Client: How does a nanobody grip a helical surface where leucines and alanines lie among charged and polar side chains? It must cover the greasy parts without stranding the polar ones. My target is a spore coat protein from Paenibacillus, possibly just one domain of it.

Target sequence: MNASQMQPLTAKELEYISDSVSNEEMLLKLTAAALAVSQNPNIQNVIQSQLGTHEQHINQLIQAMQQHQALAPTQAH

Starting nanobody: QVQLVESGGGLVQPGRSLRLSCAASGYTGIILYAAWYRQAPGKQRELVASIISDGSTFYADSVKGRFTISRDNGKNTVYLQMNSLKPEDTAVYYCNVGAREYWGQGTQVTVSS

The two are predicted to dock like this:
Amino acid sequence: MNASQMQPLTAKELEYISDSVSNEEMLLKLTAAALAVSQNPNIQNVIQSQLGTHEQHINQLIQAMQQHQALAPTQAH
Amino acid sequence: QVQLVESGGGLVQPGRSLRLSCAASGYTGIILYAAWYRQAPGKQRELVASIISDGSTFYADSVKGRFTISRDNGKNTVYLQMNSLKPEDTAVYYCNVGAREYWGQGTQVTVSS
Repeated sequence: MNASQMQPLTAKELEYISDSVSNEEMLLKLTAAALAVSQNPNIQNVIQSQLGTHEQHINQLIQAMQQHQALAPTQAH
Repeated sequence: QVQLVESGGGLVQPGRSLRLSCAASGYTGIILYAAWYRQAPGKQRELVASIISDGSTFYADSVKGRFTISRDNGKNTVYLQMNSLKPEDTAVYYCNVGAREYWGQGTQVTVSS
């Protein structure tokens, strides 16, 4: 996956971040499905916490990409 | 300062419908998960319905075919359409948005003749 914005990240770093977002999205979907079929309250609490962690990670990764774009070394005028 | 505003609860007769709404404000980032839970007196809070960013939905077996969760294109409002209501649906319904312990105050739904 290629970045849609100018940024200081290397192609390799961008690839790792993009792969990480994709992995977290898949885990979010699987975790949501597991929560929906779980019947044990203690397990439900653990699954709910993990679901929140995946969503937070996705937002943090997106934010990190945006911060790197703000640090781009060249702003042509 | 995430704020959740739940509305749409009330007292209704069995067989009727209600539509619950949950409006989220102050949330930073992208909301990828939203859910409705309910808690009846003396019972554990239970997941009623959930929806994720790709549109996939899940429902508790007790409400399948009767309840529908949805969200608007702005992604900050979540709805629960409740049809064919039964007395056992009586509970406080809670919205959970963002999957991060953000919960509303709850809205009472009472199904009774």

Consultant: It needs close nonpolar packing, with hydrogen-bond or charge partners for the polar groups it buries. All structures and outcomes here are computed, not measured, with each verdict drawn from a modelled interface. Numbering is sequential along each chain, with no antibody scheme.

Client: What about lysine in place of Ala99, in the binder's CDR3?

Consultant: Ala99 packs against target Leu51. The change is predicted to be tolerated, with no clear gain. Lysine only grazes target Gln48, Gly52 and Gln56, while binder Tyr33 picks up target Leu35 and binder Arg100 picks up target Gln48. These may offset the lost packing. We keep the starting design.

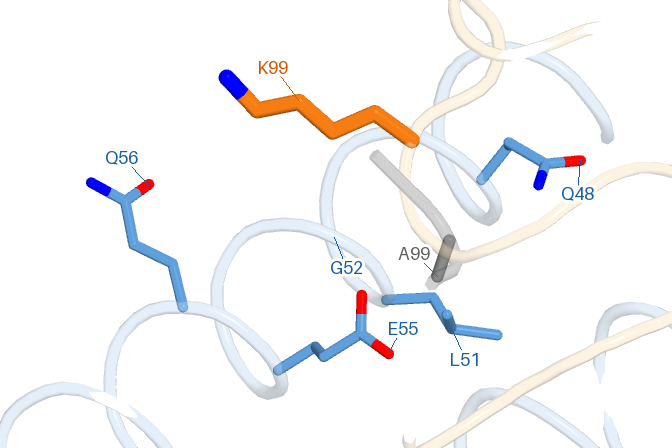
Lysine in place of binder Ala99 near target Gln48, Leu51 and Gly52, with the old side chain gray, the new one orange and target residues blue. The close-ups each come from a single predicted structure, whose polar contacts are dashed; a bond that most other predictions lack is treated as absent in the text.

Client: And tyrosine in place of Asn96?

Consultant: This CDR3 asparagine hydrogen-bonds to target Gln48. The variant is predicted to be tolerated but no better, so it is set aside. Tyrosine hardly reaches that glutamine, suggesting the bond is dispensable here.

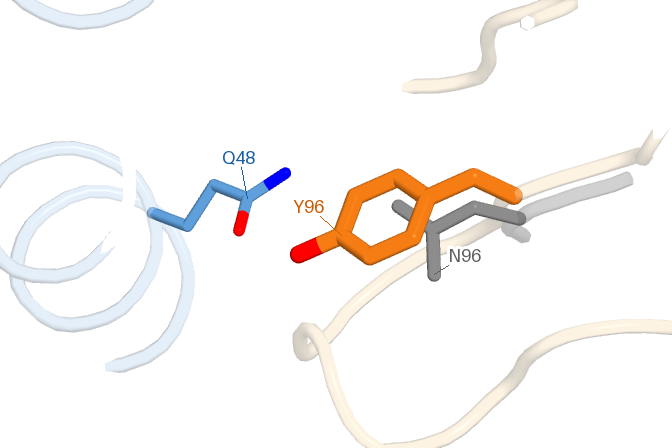
Tyrosine in place of binder Asn96, with target Gln48.

Client: Lysine in place of Gly98?

Consultant: Gly98, also in CDR3, just brushes target Glu55. Lysine is predicted to be advantageous, giving a new best design so far. It too only brushes Glu55. Binder Ser56 gains a hydrogen bond to target Lys29 and binder Arg100 packs against target Gln48, while CDR1 loses hydrogen bonds to target Glu55 and Asn59. A stiffer loop or attraction to the glutamate might help, but the contacts give no clear explanation.

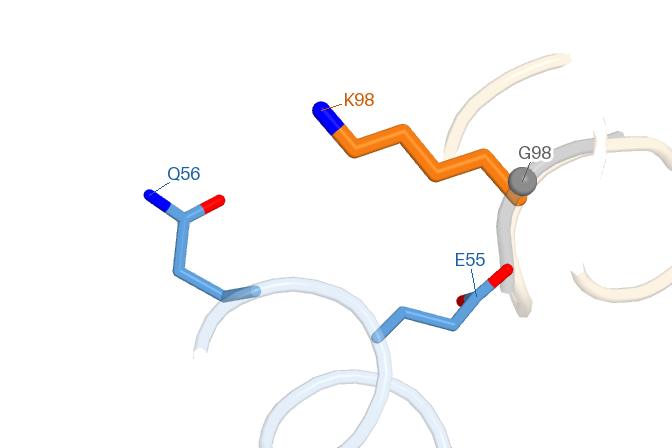
Lysine in place of binder Gly98, with target Glu55 and Gln56.

Client: With Lys98 carried forward, what does tryptophan in place of Leu32 do?

Consultant: Leu32, in CDR1, rests on target Glu55 and Ile58. The change is predicted to be damaging. Tryptophan keeps both contacts, adds target Glu25 and Ile62, and hydrogen-bonds to target Asn59, but binder Tyr37 loses its bond to target Gln48. The bulky ring may shift the fit elsewhere.

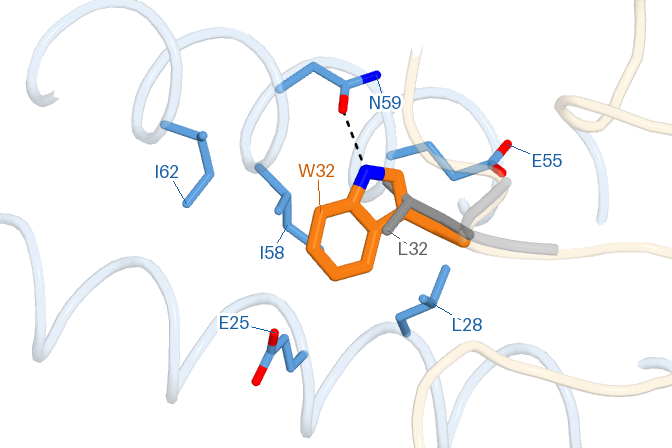
Tryptophan in place of binder Leu32, with target Glu25, Glu55, Ile58, Asn59 and Ile62.

Client: Glutamine in place of Arg100?

Consultant: This CDR3 arginine lies against target Gln48. Glutamine is predicted to be tolerated, without displacing the best design so far. It keeps the packing and adds a hydrogen bond to Gln48, while binder Tyr33 gains target Glu55. Positive charge seems unnecessary here.

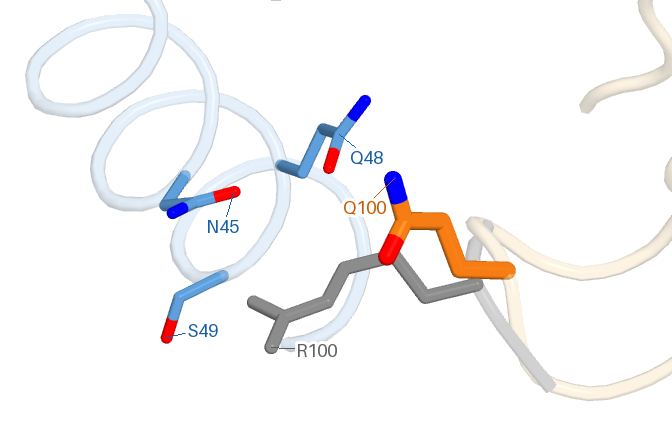
Glutamine in place of binder Arg100, with target Asn45, Gln48 and Ser49.

Client: Arginine in place of Ala99?

Consultant: Ala99 now both packs against target Leu51 and hydrogen-bonds through its backbone to target Glu55. Arginine is predicted to be severely damaging, leaving no reliable binding arrangement. Lysine is tolerated here in the starting design, so size and charge alone cannot explain this. Perhaps the loop is less accommodating with Lys98 next door.

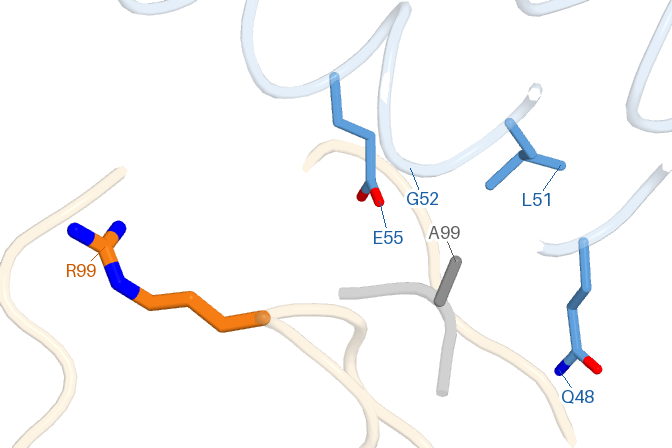
Arginine in place of binder Ala99, overlaid on the earlier design's pose, with target Gln48, Leu51, Gly52 and Glu55.

Client: What about valine in place of Ile52, together with isoleucine in place of Phe58?

Consultant: In CDR2, Ile52 packs against target Lys29, and Phe58 covers target Ala32, Ala33 and Ala36. The pair is predicted to be very damaging. Isoleucine still meets all three alanines, while valine only skims target Lys29 and Ala32. Smaller side chains may fill this shallow surface poorly, though neither change can be singled out.

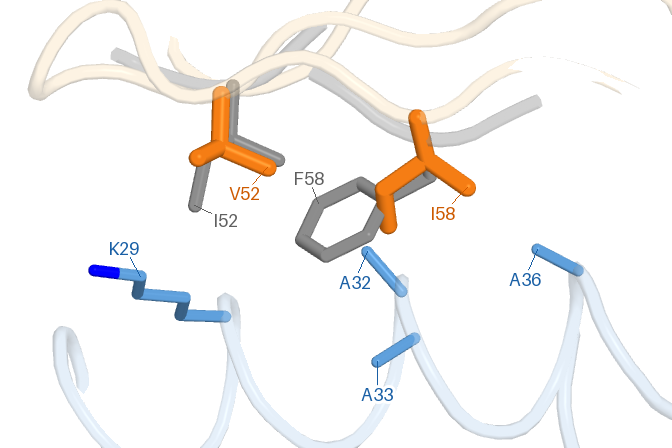
Valine and isoleucine in place of binder Ile52 and Phe58, with target Lys29, Ala32, Ala33 and Ala36.

Client: Valine in place of Phe58, with proline in place of Ala99?

Consultant: Phe58 covers the target's alanine patch, and Ala99 engages target Leu51 and Glu55. Together the changes are predicted to be severely damaging, and the model finds no dependable placement. Valine offers less surface, and proline has no backbone hydrogen to donate, so either could be responsible.

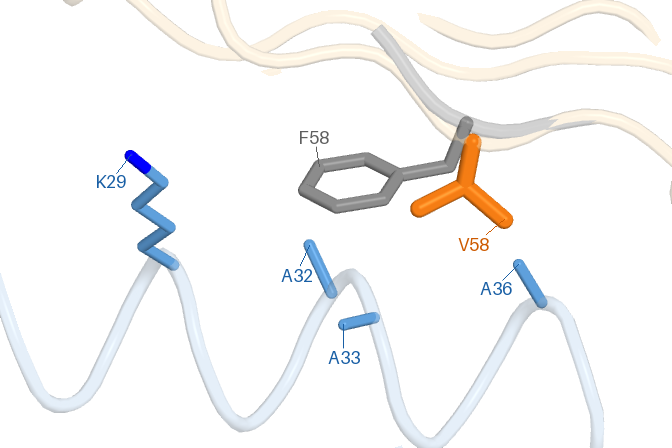
Valine in place of binder Phe58, overlaid on the earlier design's pose, with target Lys29, Ala32, Ala33 and Ala36.

Client: Tryptophan in place of Tyr33, plus histidine in place of Ala99?

Consultant: Tyr33, in CDR1, sits against target Ala32 and Leu51, and Ala99 shares that leucine. This variant is predicted to be highly damaging, with no trustworthy complex. Enlarging both side chains may crowd one spot, but that is no verdict on either alone.

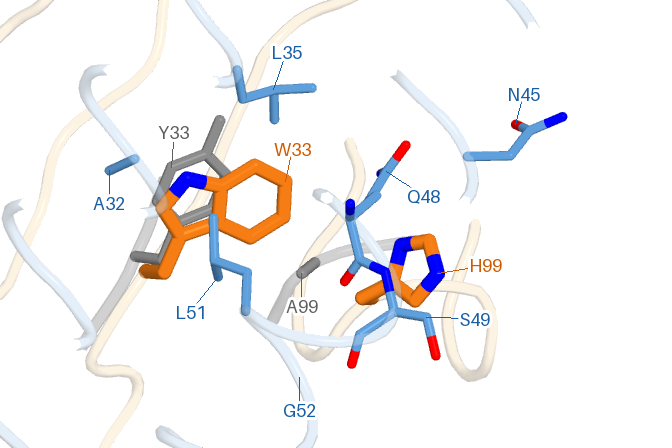
Tryptophan and histidine in place of binder Tyr33 and Ala99, with target Ala32, Leu35, Gln48 and Leu51.

Client: Aspartate in place of Ser56?

Consultant: Ser56, in CDR2, hydrogen-bonds to target Lys29. Aspartate is predicted to be damaging. It makes only glancing contact with the lysine, despite their opposite charges. Binder Asp54 already pairs with that lysine, so a second carboxylate nearby may be repelled.

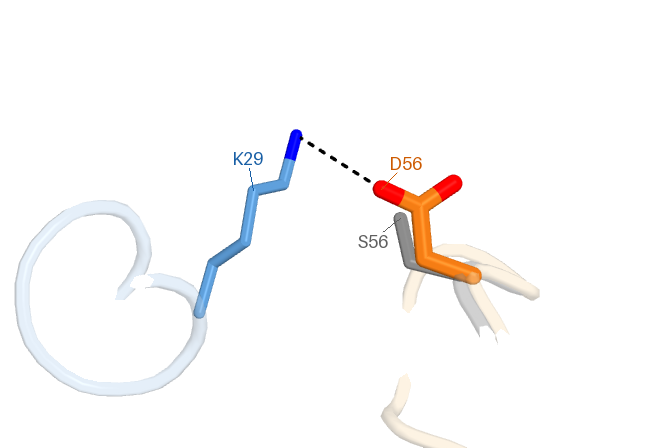
Aspartate in place of binder Ser56, with target Lys29.

Client: Glutamine in place of Asp54, and serine in place of Arg100?

Consultant: Asp54, in CDR2, forms a salt bridge with target Lys29, while Arg100 leans on target Gln48. The combination is predicted to be severely damaging, and its position on the target becomes uncertain. Losing the charge pair is a plausible cause, though the serine may contribute.

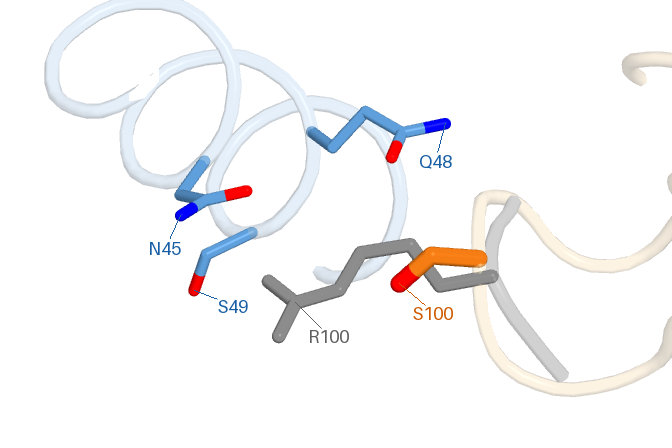
Serine in place of binder Arg100, with target Asn45, Gln48 and Ser49.

Client: Arginine in place of Leu32, with glutamine in place of Ile52?

Consultant: Leu32 touches target Glu55 and Ile58, and Ile52 touches target Lys29. Replacing both is predicted to be very damaging, and no convincing arrangement emerges. Both positions probably rely on nonpolar contact, which even charged target residues offer along their carbon chains, but the two effects are inseparable here.

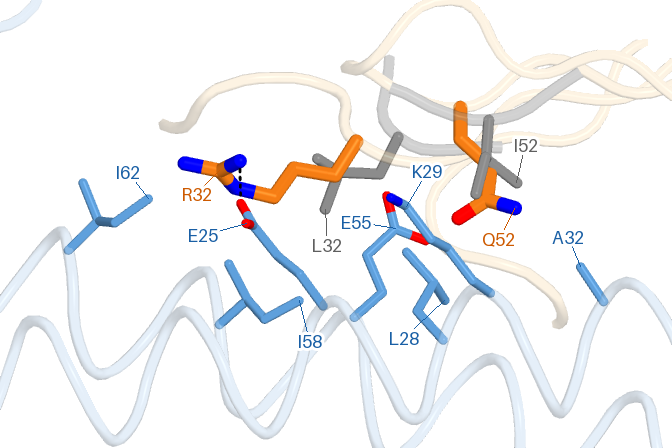
Arginine and glutamine in place of binder Leu32 and Ile52, with target Leu28, Lys29, Glu55 and Ile58.

Client: Methionine in place of Tyr33?

Consultant: The tyrosine ring lies on target Ala32 and Leu51. This single change is predicted to be severely damaging, with no reliable docking. Being hydrophobic is apparently not enough: a flexible chain may not replace a broad, rigid ring.

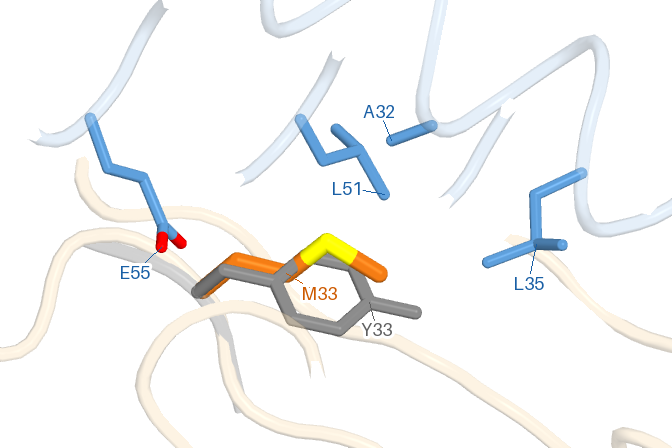
Methionine in place of binder Tyr33, with target Ala32, Leu35, Leu51 and Glu55.

Client: Leucine in place of Tyr33, alongside arginine in place of Tyr59?

Consultant: Tyr33 has those same contacts, while Tyr59, in CDR2, scarcely touches target Ala36. The variant is predicted to be highly damaging and cannot be placed with confidence. Given the methionine result, I suspect the missing ring at 33, without clearing the arginine.

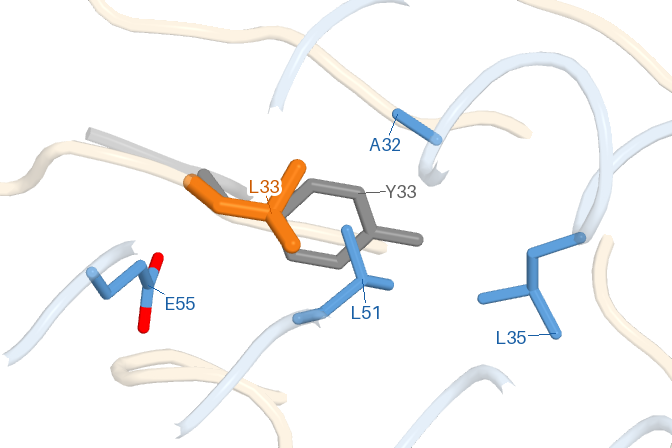
Leucine in place of binder Tyr33, with target Ala32, Leu35, Leu51 and Glu55.

Client: Arginine in place of Leu32, with lysine in place of Ala99?

Consultant: Both original residues contact target Glu55, with Leu32 also on target Ile58 and Ala99 on target Leu51. The pair is predicted to be severely damaging, yielding no credible complex. An acidic neighbor evidently does not guarantee that positive charges help. Arg32 is the natural suspect, but lysine's earlier tolerance is in a design without Lys98.

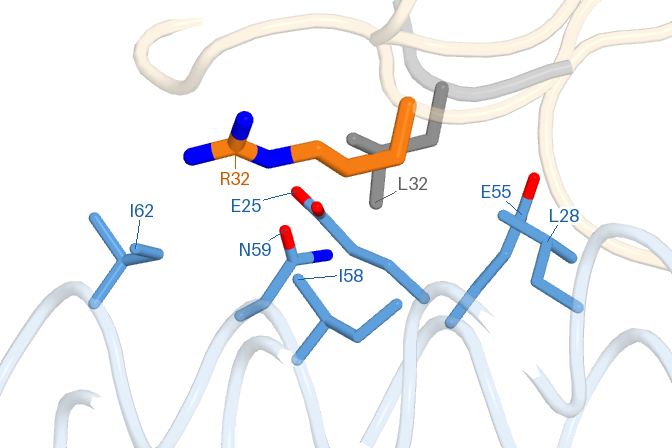
Arginine in place of binder Leu32, with target Leu28, Glu55, Ile58 and Asn59.

Client: Asparagine in place of Arg100?

Consultant: Arg100 packs against target Gln48. Asparagine is predicted to be advantageous, and this variant becomes the best design so far. It preserves that contact, while binder Tyr33 and Lys98 settle against target Glu55 and binder Ile52 reaches target Leu28. Since glutamine brings no clear gain, the shorter side chain may be what permits a closer fit.

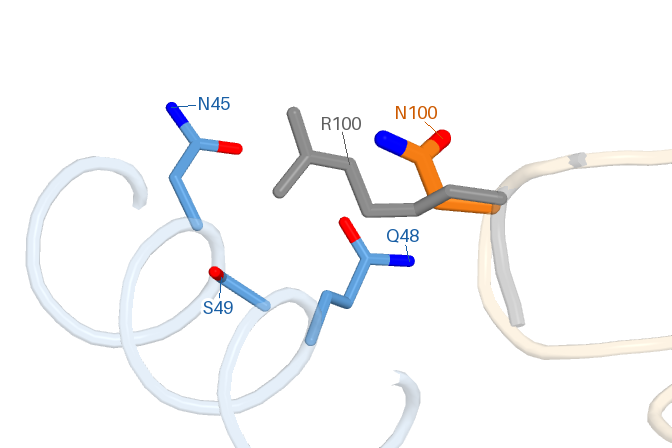
Asparagine in place of binder Arg100, with target Asn45, Gln48 and Ser49.

Client: Keeping Lys98 and Asn100, what about valine in place of Ile30?

Consultant: Ile30, in CDR1, lightly touches target Asn59 and Ile62. Valine is predicted to be tolerated, with no advantage, so isoleucine stays. The valine grazes only Asn59, and this peripheral position probably contributes little.

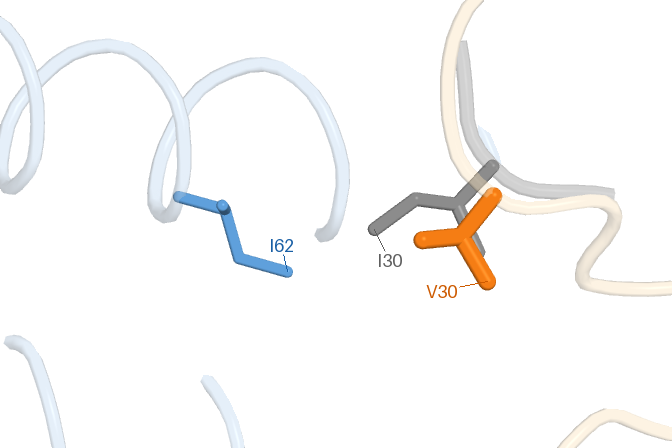
Valine in place of binder Ile30, with target Ile62.

Client: Tryptophan in place of Tyr33, with lysine in place of Tyr59?

Consultant: Tyr33 now packs against target Ala32, Leu51 and Glu55, while Tyr59 has no consistent target contact. The pair is predicted to be advantageous, and both changes are kept. Tryptophan holds those contacts and adds target Leu35, while lysine finds no steady partner. Binder Asn96 and the Ala99 backbone gain hydrogen bonds to target Gln48, and binder Asn100 trades its packing there for a bond to the target's Ser49 backbone. The wider ring plausibly helps, though neither change is isolated. Its earlier poor showing may reflect the accompanying His99 or the different background.

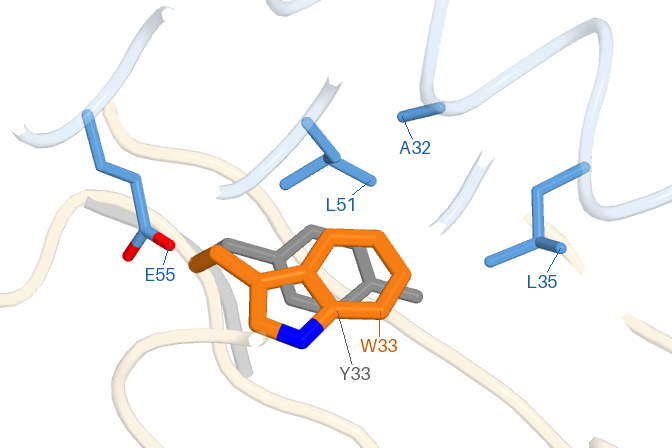
Tryptophan in place of binder Tyr33, with target Ala32, Leu35, Leu51 and Glu55.

Client: Which design comes out best overall?

Consultant: That one, carrying Trp33, Lys59, Lys98 and Asn100. Its predicted binding is far better than the starting design's, although confidence in the interface is only moderate.

Final nanobody: QVQLVESGGGLVQPGRSLRLSCAASGYTGIILWAAWYRQAPGKQRELVASIISDGSTFKADSVKGRFTISRDNGKNTVYLQMNSLKPEDTAVYYCNVKANEYWGQGTQVTVSS

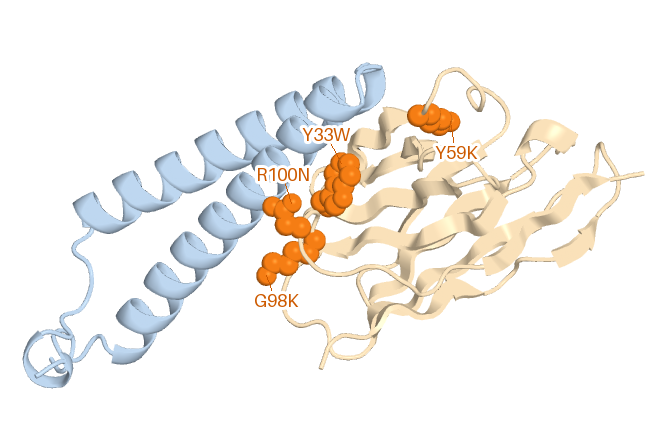
The whole final complex, with the target pale blue, the binder pale orange and side chains that differ from the start as orange spheres.

Client: So what does this target want from a binder?

Consultant: The predictions favor a broad aromatic ring at binder position 33, over target Ala32, Leu35 and Leu51. Around it, they favor keeping Leu32 against target Ile58, Ile52 against target Leu28 and Lys29, and Phe58 on the alanines, with framework Leu47 covering target Leu35 and Ala36.

At the polar edges, binder Asp54 and Ser56 meet target Lys29, while binder Tyr37, Asn96 and the Ala99 backbone meet target Gln48. In CDR3, the models prefer lysine at 98 and a short amide at 100, with alanine the safest choice between them.

They disfavor nonaromatic replacements at 33, tryptophan at 32, aspartate at 56 and, once Lys98 is present, arginine at 99. Shrinking positions 52 and 58, putting arginine at 32 or removing the charge at 54 also looks risky, though that evidence comes only from paired changes.